The target was a bacterial serine acetyltransferase, with the sequence: MLACALTARNHCFAYSFWLRLASKGPSPLRQVARLMHYRLSRRYGVQIPVETRIGEGLYIGHGVGIVVNGGTVIGDNCNLSQFVSIGTNHGTPAVIGNNVYIGPNVCVVEDVRIGDNATIGAGSVVVHDVPENATVAGVPARVLNYNDPGRYCRCV

The starting design was a 90-residue minibinder, with the sequence: GIKELFKKYVKEFRKLVDDDIYKKVADILEEDDNKEKYDKLLDLLEENPSSNTHAFVIAVMVYYLDDAMSDEVTERLFEVVAKFLEKQNQ

The site was largely helical, with a hydrophobic surface (target F17, W18, P28, L29, V32, L35 and M36) bordered by target Y38, R39 and R43. The binder engaged it through helices 1, 4 and 5. All structures were computer models, and all effects on binding were predicted from them rather than measured. Each variant was built on the best design so far and compared with it.

For the variant with F to A at position 13, the predicted affinity improved. In helix 1, the phenylalanine had rested against target P28 and V32, whereas alanine made no steady contact. Binder L5 lost target L35, but binder F6 gained target Y38, and binder V62 gained target L35 and M36. Removing the ring may have let the helices settle more favorably. The substitution was carried forward.

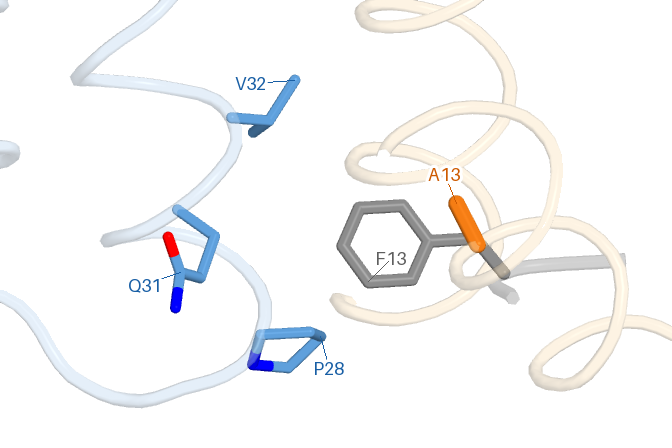
F to A at binder position 13, with the old side chain in gray, the new in orange, and target P28, Q31 and V32 in blue. Each close-up shows one of several predicted models, with close polar atoms joined by dashes; a bond that most other predictions lack is treated as absent in the text.

When introduced into this binder, N to Y at position 52 impaired predicted binding. This helix 4 residue went from grazing target P28 to lying against it. The added contact did not explain the decline, and asparagine was retained.

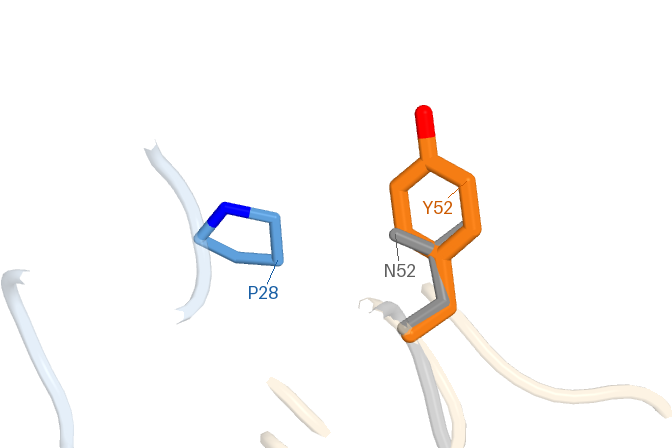
N to Y at binder position 52, beside target P28.

With Y to M at position 9 and D to E at position 66, the binder's modelled hold loosened. Methionine kept the helix 1 contact with target L35 and added Q31. In helix 4, glutamate preserved the salt bridge to target R39 but lost a backbone hydrogen bond to it. Either substitution could have been responsible, and neither was kept.

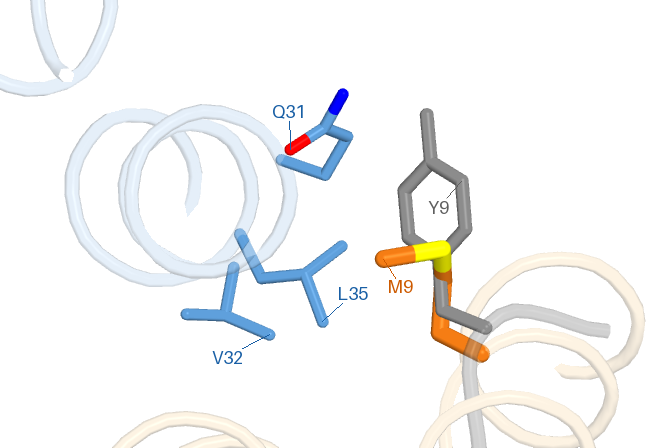
Y to M at binder position 9, with target Q31, V32 and L35.

When V to M at position 81 was applied, predicted binding stayed about flat. The longer side chain in helix 5 still met target F17 and W18 and also reached L29, but binder A82 lost target F17 and binder L85 lost target L29. Gains and losses may have cancelled, and valine remained.

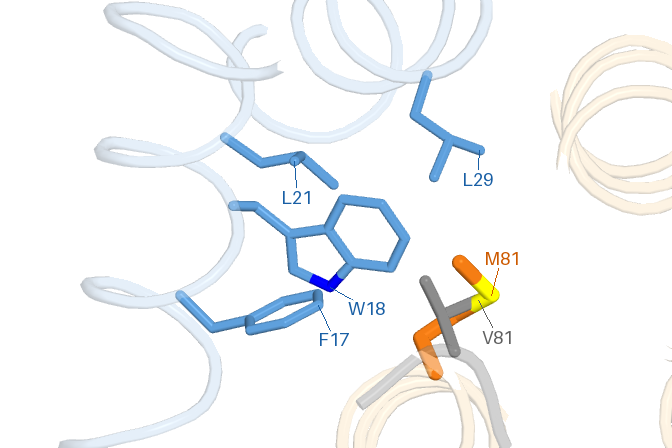
V to M at binder position 81, with target F17, W18, L21 and L29.

Against the best design so far, A to Y at position 59 was predicted to give a poorer binder. Like alanine, tyrosine only brushed target V32 and L35, while binder F6, V62 and L85 lost target Y38, L35 and L29, respectively. Bulk at this point in helix 4 probably disturbed the surrounding fit, and the variant was set aside.

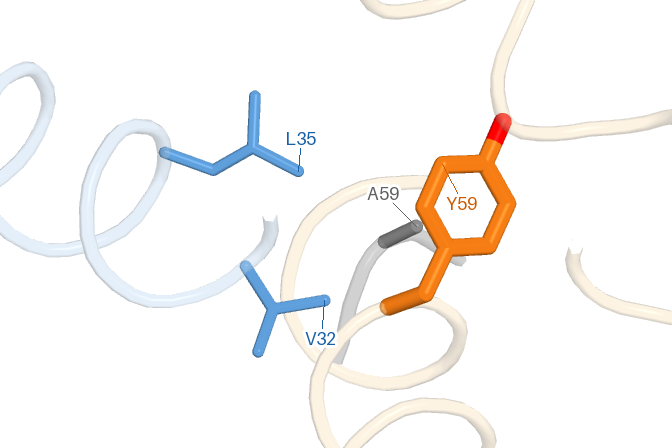
A to Y at binder position 59, near target V32 and L35.

Under Y to L at position 9 and D to E at position 66, the computed affinity moved sharply downward. Leucine still touched target L35, and glutamate kept all of aspartate's interactions with target R39, so the contacts offered no explanation. Both variants containing this glutamate had also lost binder Y9, leaving the effects inseparable. The pair was discarded.

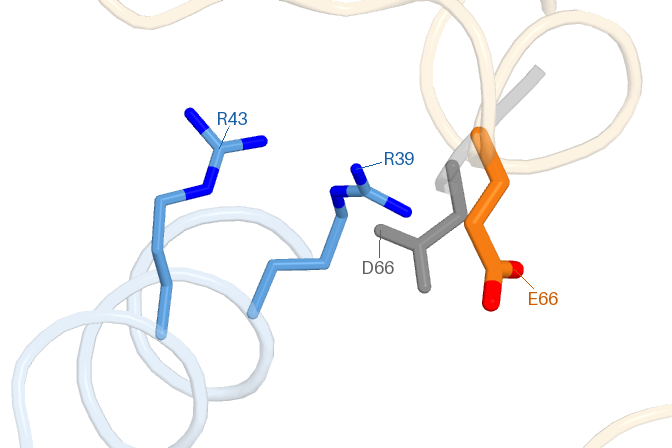
D to E at binder position 66, with target R39 and R43.

For the variant with A to I at position 59, the predicted affinity declined steeply. Isoleucine packed against target V32, which alanine had scarcely reached, but binder V62 lost target L35 and M36. Together with the tyrosine result, this suggested that a small residue here allowed neighboring V62 to reach the target. Alanine stayed.

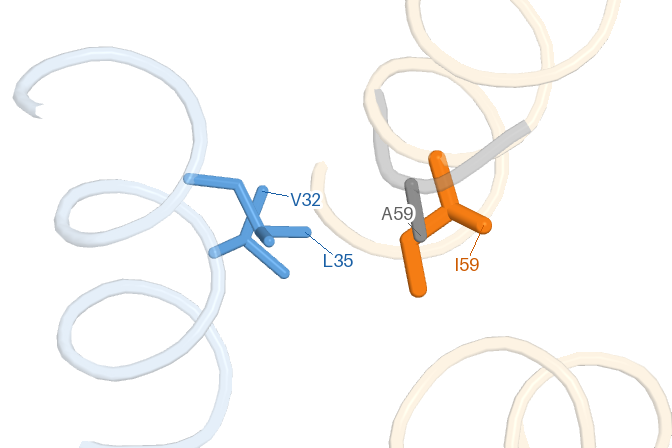
A to I at binder position 59, near target V32 and L35.

Introduced together, I to M at position 2 and F to A at position 6 improved predicted binding. Methionine held target Y38 and extended to R39, while alanine gave up target Y38 but kept L35. Binder L5 regained target L35, although binder V62 lost target M36 and binder L85 lost target L29. A flexible chain beside a smaller neighbor may have seated helix 1 better, but neither substitution was tested alone. Both were carried forward.

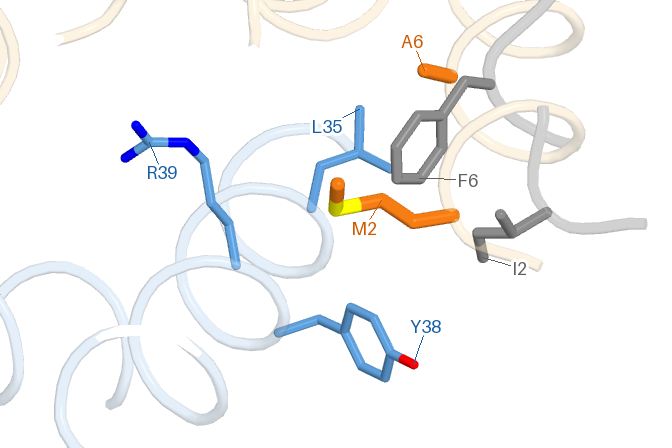
I to M at binder position 2 and F to A at position 6, with target L35, Y38 and R39 and the old binder overlaid on the new pose.

With A to M at position 55 and E to W at position 86, the binder's hold was expected to loosen. In helix 4, methionine met target P28 and V32 as alanine had, while tryptophan in helix 5 lost glutamate's contact with target L2. Binder H54, F84 and L85 gained target L29, but binder S51 lost it and binder L16 lost target P28. This suggested a less favorable seating, and neither substitution was retained.

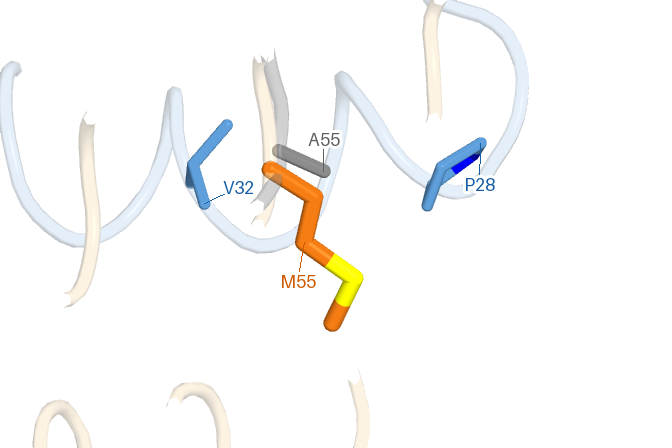
A to M at binder position 55, with target P28 and V32.

When M to F at position 2 and A to L at position 55 were applied, predicted binding went down markedly. Phenylalanine kept target Y38 but lost R39, and leucine added target Q31. Binder H54, F84 and L85 again gained target L29 as binder L16 lost target P28, and binder I58 and L77 both lost target W18. The recurring shift suggested crowding at position 55, although neither variant isolated it. The pair was dropped.

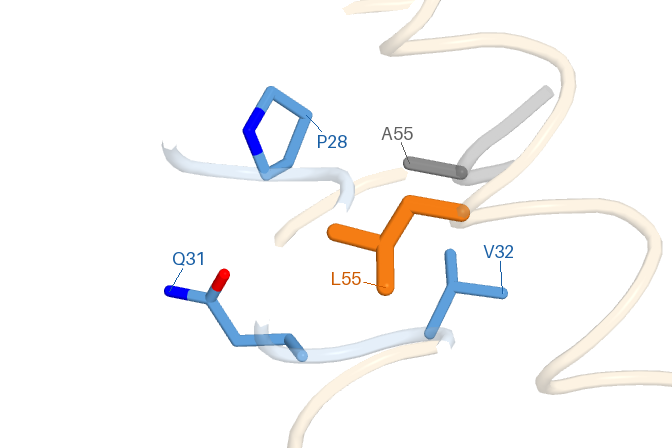
A to L at binder position 55, with target P28, Q31 and V32.

Against the best design so far, I to F at position 58 and L to F at position 85 were predicted to leave a far poorer binder. The isoleucine had sat among target W18, V32 and M36, and the leucine against target F17 and L21. The variant could not be placed reliably on the target, so its contacts were unknown. One or both rigid rings may have been too large, and neither was kept.

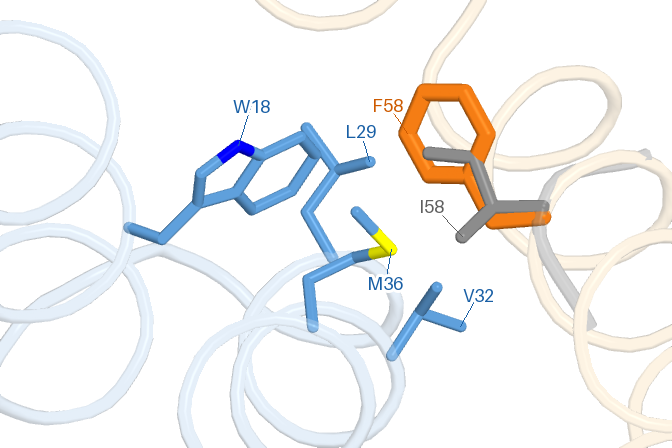
I to F at binder position 58, with target W18, L29, V32 and M36.

Under M to L at position 2, the computed affinity hardly moved. Leucine preserved the contacts with target Y38 and R39 and added L35, while binder Y9 gained target V32 and binder L85 gained target L29. Either aliphatic chain appeared adequate, and methionine remained.

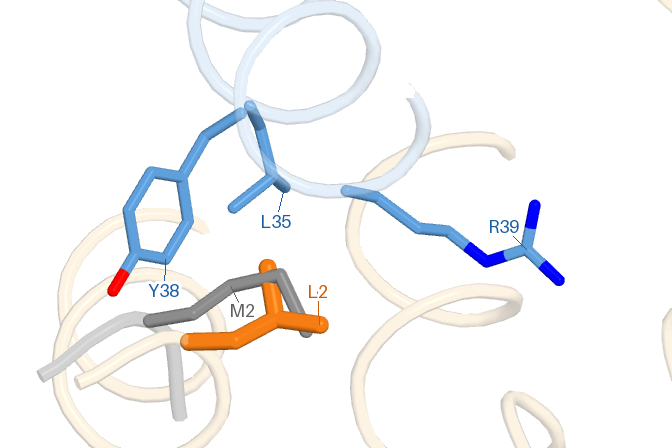
M to L at binder position 2, with target L35, Y38 and R39.

For the variant with S to D at position 70 and T to N at position 74, the predicted affinity held roughly steady. Despite its complementary charge, the loop aspartate only skimmed target R43, as serine had. In helix 5, asparagine kept the hydrogen bond to target R39 but lost threonine's packing against target L40. Neither was adopted.

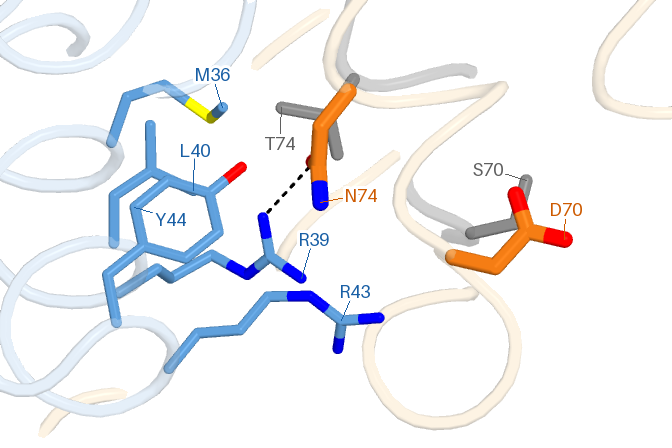
T to N at binder position 74 and S to D at position 70, with target M36, R39, L40, R43 and Y44.

When introduced together, F to Y at position 78 and V to I at position 81 had little effect on predicted binding. Tyrosine in helix 5 stayed on target A14 and F17, exchanging target A5 and F13 for A8. Isoleucine met target F17 and W18 as valine had. These conservative substitutions seemed tolerated but were not carried forward.

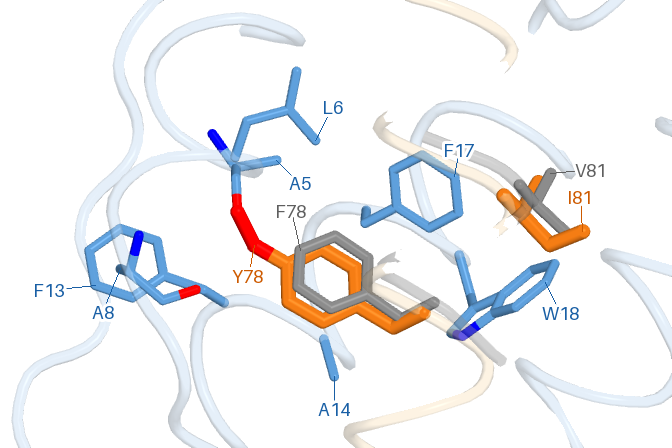
F to Y at binder position 78 and V to I at position 81, with target residues including A8, F13, A14, F17 and W18.

With S to L at position 51 and F to V at position 78, the binder's modelled hold tightened. Leucine in helix 4 kept target L29 and traded P28 for P26, plausibly suiting this nonpolar patch better than serine. Valine lost target A5 but kept F13, A14 and F17 and reached W18, which binder V81 released. Binder D71 gained packing and a hydrogen bond with target Y44, and binder L85 regained target L29. The benefit could not be assigned to either substitution, and both were kept.

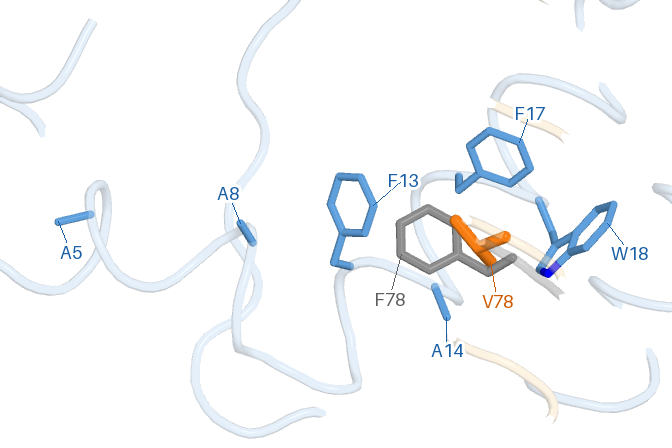
F to V at binder position 78, with target A5, A8, F13, A14, F17 and W18.

The best design overall carried M2, A6, A13, L51 and V78 and was predicted to bind far better than the start, through a confidently modelled interface. Its sequence was: GMKELAKKYVKEARKLVDDDIYKKVADILEEDDNKEKYDKLLDLLEENPSLNTHAFVIAVMVYYLDDAMSDEVTERLVEVVAKFLEKQNQ

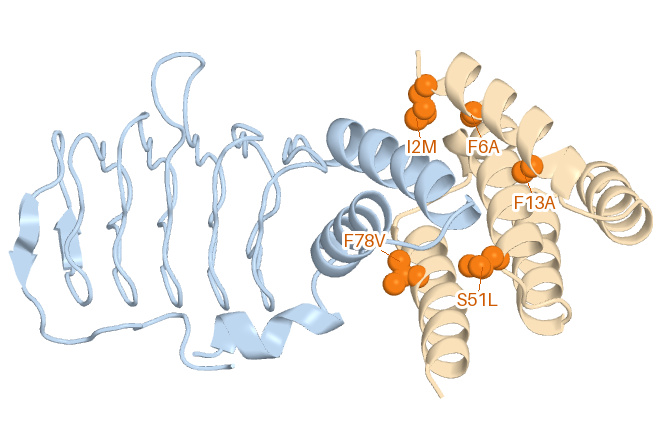
The whole final complex, with the target in pale blue, the binder in pale orange and side chains differing from the start as orange spheres.

Overall, the predictions favored a hydrophobic face of modest bulk with an acidic edge. In helix 1, this meant methionine or leucine at position 2 against target Y38 and R39, alanine at positions 6 and 13, and binder Y9 on target L35. In helix 4, binder L51, A55, I58 and V62 covered the surface around target L29, V32 and L35, while in helix 5, binder L77, V78, V81 and L85 supplied aliphatic chains for target F17, W18 and L21. Binder D66 and D71 paired with target R39 and R43, respectively. The predictions disfavored enlarging position 59 and placing tyrosine at position 52. From paired substitutions only, they also argued against bulk at position 55, aromatic rings at positions 58 and 85, and replacing binder Y9 together with D66.